A minibinder for an immunoglobulin-like domain protein from Mammaliicoccus

A site built mostly of β-strands poses an awkward chemical problem. On this immunoglobulin-like domain-containing protein from Mammaliicoccus, the strands carried many small residues, with a few branched hydrophobic side chains among them and charged groups around the edges. A binder had to cover the nonpolar surface while finding partners for the backbone groups and charges that it shielded from water.

Target sequence: MPLITVPTKDLVYQGDHFDTMKGVKALDKKDGDITDKVTVKGNIDTSKTGLQYITYHVKDSDGYYYTYKRGVYVNDAELAPKPEITGIKDITVKKGKDFDLLKDVKAKDNSGKDLTSDIVTSGEVNTDKPGKYKVGYAVSDADGHITAQGRTITVK

Starting binder, 65 residues: MKIKIGDEEIEVDISKAISKDTYQTDDFRIEAYVVRLGDRYVVAAFLEDEDGNETVFAFFREAKR

Backbone model:
């Protein structure tokens, strides 16, 4: 009789990809590892929060089979860890002085991986024209979580 | 909606965003979105100031999930 094992402690957030076969194994006393013979009915719609179900099925060469109904809880996206942006503060710069929008600005994901090169900026600063300039910053981690911040840069 | 990234113009439906963040002050608002397109994310930031001027900046990012 084959048996199917699945992960039980993985956290799933709204918007995540969910791979129905990740971490799944099917083992049979006679046929050994028959994971490639597993079929799945249903899917997890990660756009919807709450408990959802999929069903796994596998049959060995003797016709013995195993069926498993798996529950997956999709958590609210707002509970997912977000990347962090640091160094965003209102500043004043002198007319005619070059200014780098990313000077002293850093970003990292919730595990500490550097994301600074992935920062998206919005807005421009013309240091030849005195005035107030609004600049936006956003960064996404590899899991699709996002943080946005902004500031005013004054040119005098 | 159409968004230009480099030389590419792409159609993006922000109602299907997998992530969003909003930053707002009295002077301006930023809305940032992630939309999945295949094996990539479109990361877009929209800044609207108090006069209603809007600027857009976006790029692709490799999707892990």
């Amino acid at each position: 009789m084959p048996l199917i094992t699945v992960p039980t402690k993985d956290l799933v957030y709204q918007g995540d990809h969910f791979d129905t076969m990740k971490g799944v194994k099917a083992l049979d006393k006679k046929d050994g590892d028959i994971t490639d013979k597993v079929t799945v009915k249903g899917n997890i719609d990660t756009s919807k929060t709450g408990l959802q179900y999929i069903t796994y099925h596998v049959k060995d060469s003797d016709g013995y089979y195993y069926t498993y109904k798996r529950g997956v809880y999709v958590n609210d996206a707002e509970l997912a860890p977000k990347p962090e942006i640091t160094g965003i503060k209102d500043i004043t710069v002198k007319k005619g002085k070059d200014f780098d929008l990313l000077k002293d600005v850093k970003a990292k994901d919730n595990s500490g991986k550097d994301l600074t090169s992935d920062i998206v900026t919005s807005g421009e600063v013309n240091t030849d024209k005195p005035g107030k300039y609004k600049v936006g910053y956003a960064v996404s981690d590899a899991d699709g979580h996002i943080t946005a911040q902004g500031r005013t840069i004054t040119v005098k | 909606m159409k968004i230009k990234i480099g030389d590419e113009e792409i159609e993006v439906d922000i109602s299907k965003a997998i992530s969003k963040d909003t930053y707002q002050t009295d002077d301006f608002r930023i809305e940032a979105y992630v939309v999945r397109l295949g094996d990539r994310y479109v990361v877009a930031a929209f800044l609207e100031d108090e006069d209603g001027n809007e600027t857009v900046f976006a790029f692709f990012r490799e999707a892990k999930r």

All structures and effects described here came from computation, not experiment. The binder began with four of its strands against the target. Its third strand ran along target G144 to G150, its fourth and fifth reached target K134, S140 and I146, and its sixth lay near target D118 to S122. Its tail ended beside target A142 and D143. Each mutant was made from the best design so far, called the reference, and compared with it. All edits were to the binder.

1. S19R with R61Y, versus the reference: predicted worse. Binder S19 had hydrogen-bonded to the backbone of target G144 and lain against I146. Binder R61 had formed a salt bridge with target D118 and hydrogen bonds to the backbone of S140 and D141. The mutant could not be placed reliably on the target, so its contacts were unknown. Tyrosine could not supply the lost charge and arginine may have crowded position 19, but the two effects were not separated.

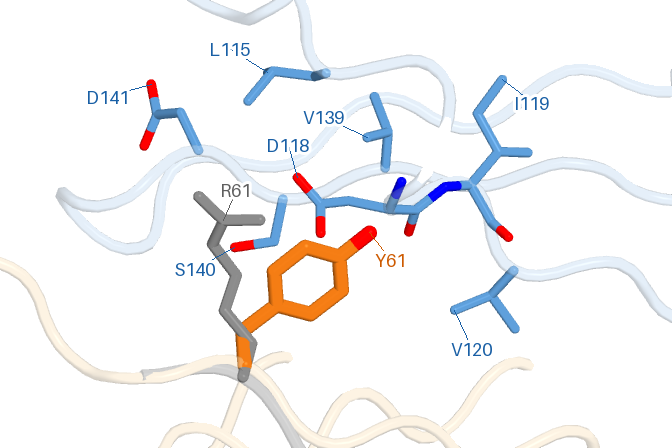
R61Y near target D118, S140 and D141, with the mutant laid onto the earlier design's pose, the old side chain gray, the new one orange and target residues blue. Throughout, dashed lines are the polar contacts of just the one model drawn; a bond that most other predictions lack is treated as absent in the text.

2. Relative to the reference, F28Y gave an equivalent binder in the prediction. In the fourth strand, F28 had rested on target K134, G150 and R151. Tyrosine kept the packing on K134 and G150 and added hydrogen bonds to the backbone of G150 and R151, while binder D21 gained one to target T147. The new bonds may only have repaid the cost of taking polar groups out of water. The edit was not kept.

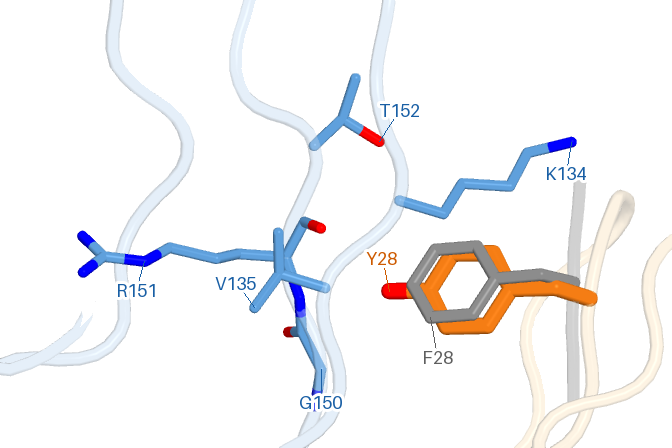
F28Y beside target K134, G150 and R151.

3. If Y23R and V43Q were made together, binding would probably be compromised. Binder Y23 had covered target Q149 and G150 and hydrogen-bonded to the G150 backbone, while V43, in the fifth strand, had touched target S140. No dependable model of the complex emerged. A flat ring suits the exposed surface at a glycine, and either its loss or the more polar side chain at 43 could have been responsible.

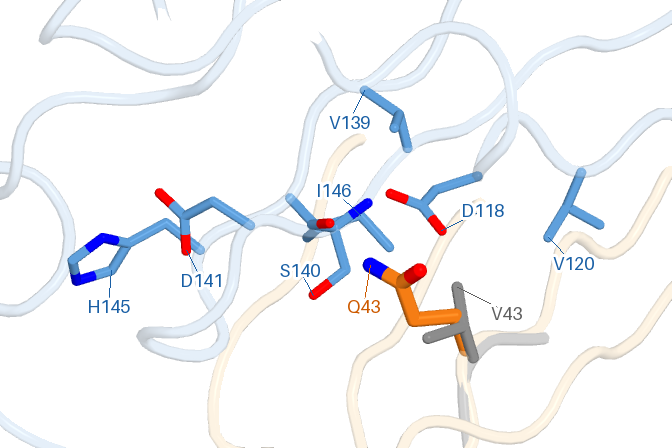
V43Q near target S140 and I146, with the mutant laid onto the earlier design's pose.

4. V43Y with R61Y, against the reference: computed to be worse. The binding arrangement was again uncertain. Both original side chains had met target S140, so two new rings may have crowded one small area. The mutant also lacked the positive charge that had paired with target D118.

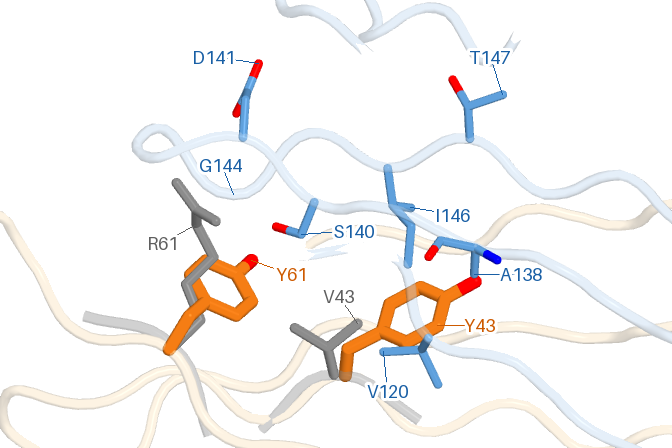
R61Y and V43Y near target S140, D141 and I146, with the mutant laid onto the earlier design's pose.

5. Compared with the reference, D27W and F28D made a much poorer predicted binder. Binder D27, in a loop, had touched target K134 next to the ring of F28. The edits in effect swapped the places of an acid and an aromatic group, and the mutant found no convincing fit. Aspartate might seem a good partner for target K134 and R151, but it offered little to cover G150 or the hydrocarbon stems of those side chains.

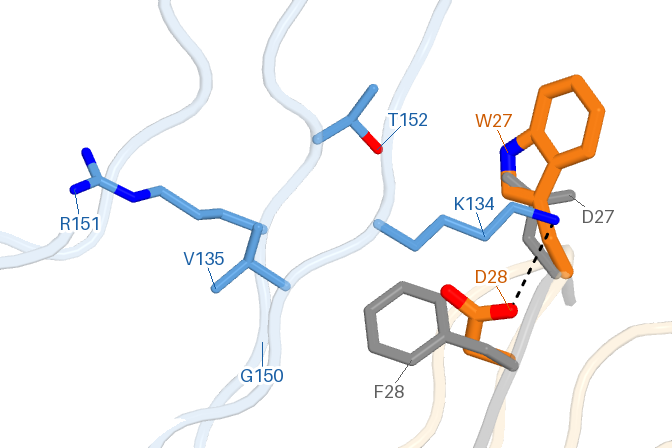
F28D and D27W near target K134, G150 and R151.

6. With A32V and R61K, binding would be expected to suffer greatly. Binder A32 had sat against target I146, where valine may have been too bulky. Lysine preserved the charge at 61 but lacked the broad guanidinium group with which arginine can reach an acid and backbone oxygens together. Without a trustworthy structure, both explanations remained conjecture.

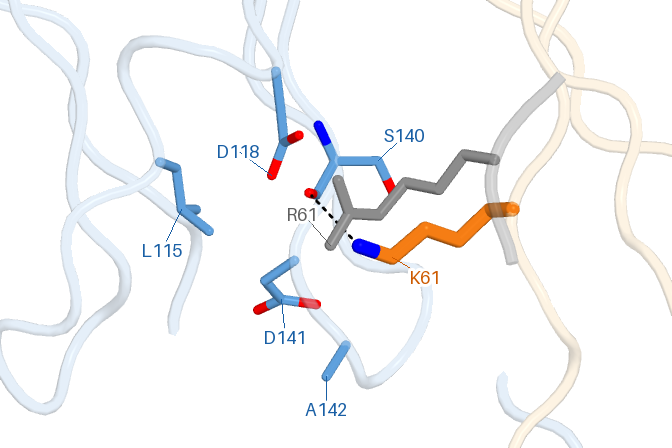
R61K near target D118, S140 and D141.

7. F28D with V43F, versus the reference: predicted far worse. The modelled mutant had no well-defined position on the target. Aspartate again replaced the ring over target G150, this time alongside a much larger residue where V43 had met target S140. The recurrence cast suspicion on F28D without isolating it.

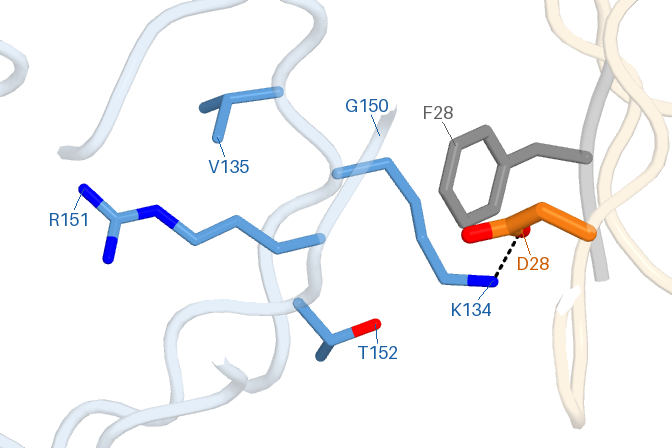
F28D near target K134, G150 and R151.

8. Relative to the reference, I18V and R65Q left predicted binding about the same. Valine touched target G15 as isoleucine had. Terminal R65 had formed salt bridges with target D16 and D143, whereas glutamine only grazed target H17. Binder K64 took up a salt bridge with D143, perhaps compensating, and binder V43 lost contact with target S140. Neither edit was retained.

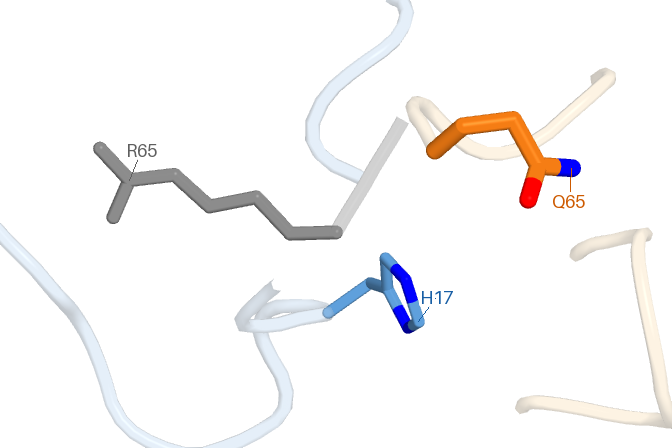
R65Q near target H17, with the old binder laid onto the new pose.

9. Were F28E and A58Y introduced, binding would probably be severely weakened. No reliable complex was obtained. Glutamate, though longer than aspartate, still put a charge where F28 had packed on target K134, G150 and R151. Binder A58, in the sixth strand, had only brushed target V120, and tyrosine there may have disturbed the interface or the binder's own fold.

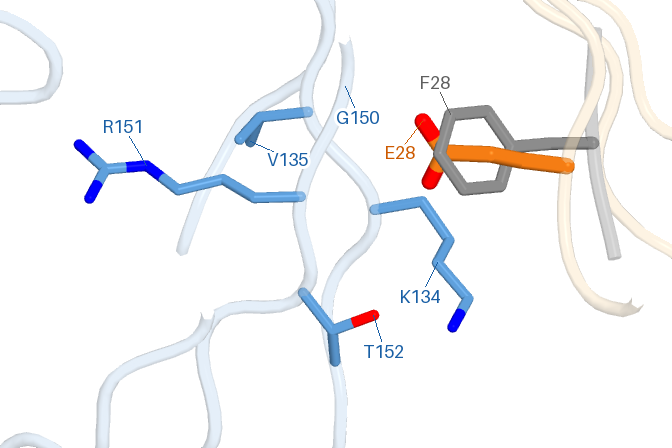
F28E near target K134, G150 and R151.

10. K64R, against the reference: computed to be equivalent. Arginine kept both the packing on target A142 and the main-chain hydrogen bond to it, and added a salt bridge with target D143. Binder R65, however, lost its own bridge to D143, so the tail seemed merely to exchange one partner for another. The starting design remained the reference.

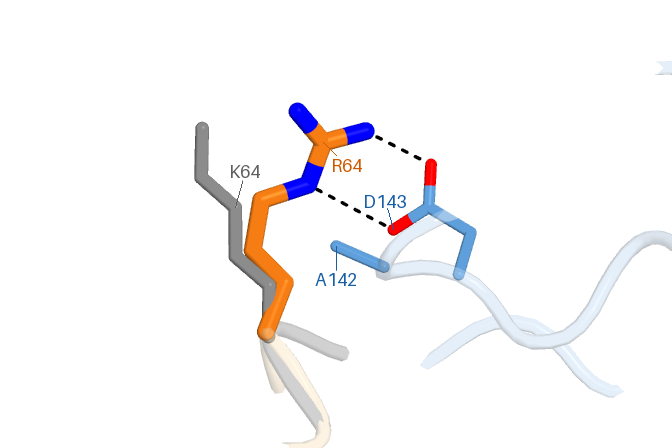
K64R beside target A142 and D143.

11. Compared with the reference, V34A made a far better predicted binder. In the fourth strand, valine had pressed on target G144 and I146, whereas alanine touched only I146. Binder I18 now reached target G144, and binder F59 gained target A138 and V139, although A32 and V43 lost contacts and R61 lost its hydrogen bond to the target D141 backbone. Removing two methyl groups apparently let the surrounding surfaces settle together more favorably. This mutant became the reference.

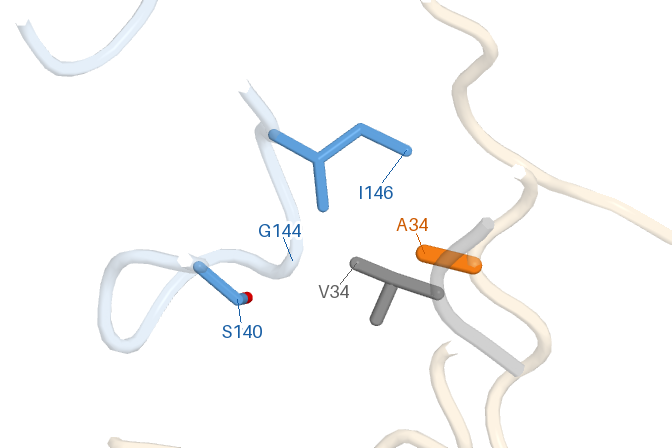
V34A beside target S140, G144 and I146.

12. If Y41F were made, binding would probably be little changed. In the new reference, Y41 of the fifth strand lay on target D143 and G144 and hydrogen-bonded to the D143 backbone. Phenylalanine kept the packing without that bond, and a salt bridge between binder E50 and target K134 also disappeared. The hydroxyl thus appeared dispensable, but with no gain the edit was dropped.

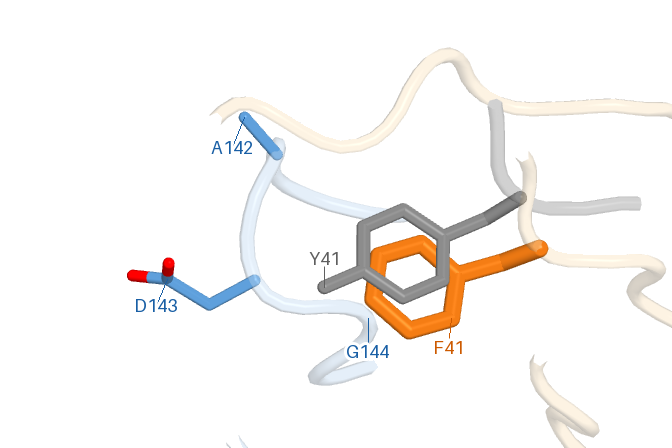
Y41F against target D143 and G144.

13. Y33A with E62I, versus the reference: predicted far worse. Before and after, binder position 33 scarcely met target I146, and position 62 scarcely met target A142. Elsewhere, the hydrogen bond from binder S19 moved from the backbone of target G144 to that of I146. Such small shifts did not explain so large a loss, which may have arisen within the binder itself.

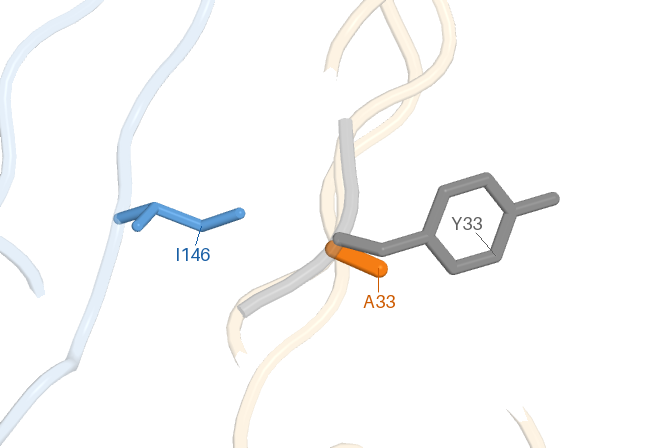
Y33A near target I146.

14. Relative to the reference, D21L and Y23S gave a poorer binder in the calculation. Binder D21 had formed a salt bridge with target K82 and a hydrogen bond to the A148 backbone. Leucine packed in the same place but could make neither. Serine at 23 gave up the tyrosine's hold on target Q149 and G150 and only skimmed A148. Binder D27 also came near the like charge of target D90. Either edit could plausibly have loosened the third strand.

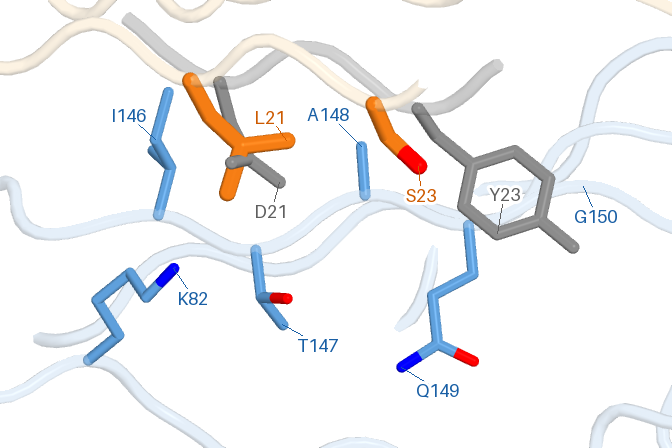
D21L and Y23S near target K82, A148, Q149 and G150.

15. With A34V and Y41L, binding would be expected to fall sharply. Valine returned to target G144, and binder I18 lost its contact there, reversing part of the change seen in mutant 11. Leucine at 41 made only glancing contact with target S140 to G144, in place of the tyrosine's packing and hydrogen bond. Since restoring valine undid a large gain, the cost of Y41L itself could not be judged.

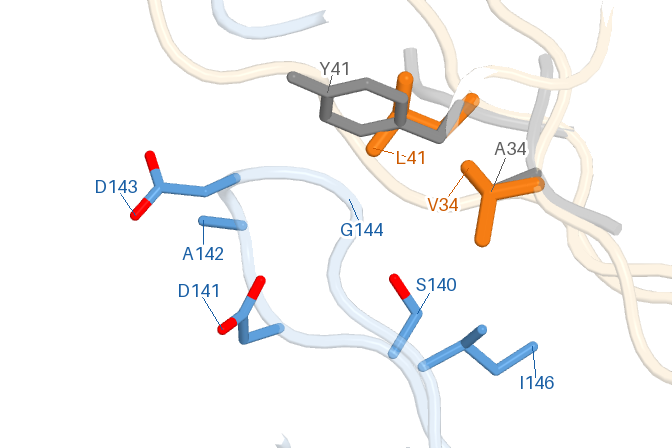
Y41L and A34V near target D143, G144 and I146.

16. F28M with I30F, against the reference: computed to be far worse. Methionine stayed on target K134 and G150, exchanging R151 for V135. Binder I30 had touched target A148, and phenylalanine spread further, onto S122 and G136 to A138. Binder F57 lost target G136, and binder V43 lost target I146. The larger ring may have gained its contacts by displacing its neighbors.

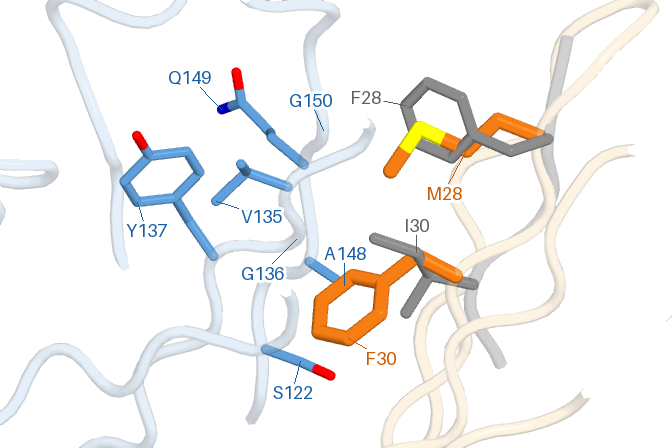
I30F and F28M near target S122, G136, A148 and G150.

17. Compared with the reference, F28M and K64R made a better predicted binder. With I30 left in place, methionine covered target K134, G150 and R151, as phenylalanine had, and binder D27 gained a salt bridge with K134. R64 kept its hold on target A142 and added packing and a salt bridge with D143. K64R alone had been neutral, but in a different background, so the credit could not be divided. The result did point to I30F as the likelier trouble in mutant 16. Both edits were carried into the new reference.

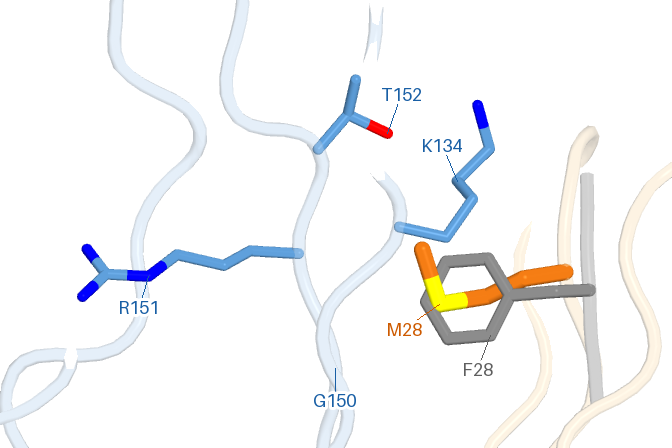
F28M beside target K134, G150 and R151.

18. If D21L and A34V were made together, binding would probably be badly compromised. Leucine still lay on target I146 and T147, but the salt bridge with K82 and the hydrogen bond to the A148 backbone were gone. Valine again occupied target G144 while binder I18 lost it. Both changes echoed earlier losses, and the reference stood.

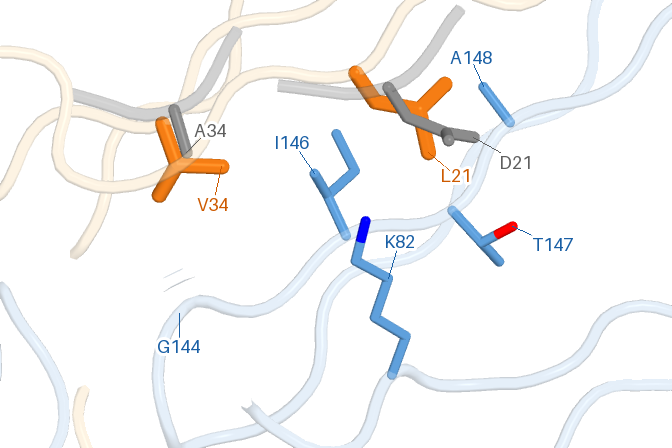
D21L and A34V near target K82, G144, I146 and A148.

The best design was mutant 17, which carried F28M, V34A and K64R. It had a confidently modelled interface and was predicted to bind far better than the starting design.

Final sequence: MKIKIGDEEIEVDISKAISKDTYQTDDMRIEAYAVRLGDRYVVAAFLEDEDGNETVFAFFREARR

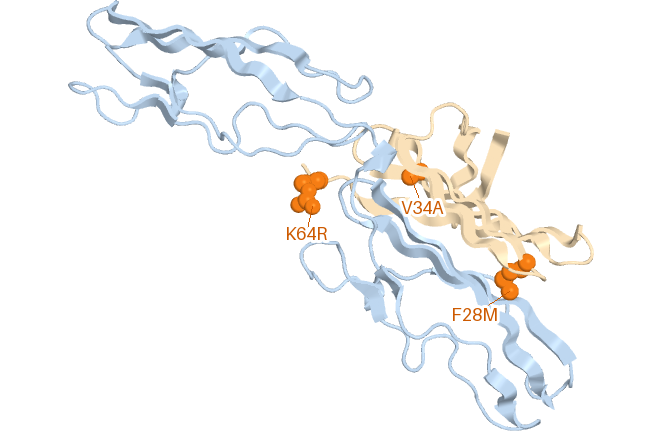
The whole final complex, with the target pale blue, the binder pale orange and the side chains that differ from the start as orange spheres.

The predictions favored, most clearly, a small side chain at binder position 34, where alanine outdid valine opposite target G144 and I146. At 28 they favored a sizeable uncharged residue over target K134, G150 and R151, with phenylalanine, tyrosine and methionine all serving. At 41, either tyrosine or phenylalanine suited target D143 and G144. Binder F57 and F59 covered the patch around target V120 and A138, although neither was varied.

The favored design also kept S19 and Y23 bonded to the target backbone, D21 paired with target K82, and R61 paired with target D118. In the tail, a basic residue at 64 or 65 could serve target D143. The predictions counted against acids at 28, added bulk at 30, 32 or 43, and replacement of S19, D21, Y23 or R61, as well as the joint replacement of Y33 and E62. These warnings all came from paired edits and were less certain than the preference for alanine at 34.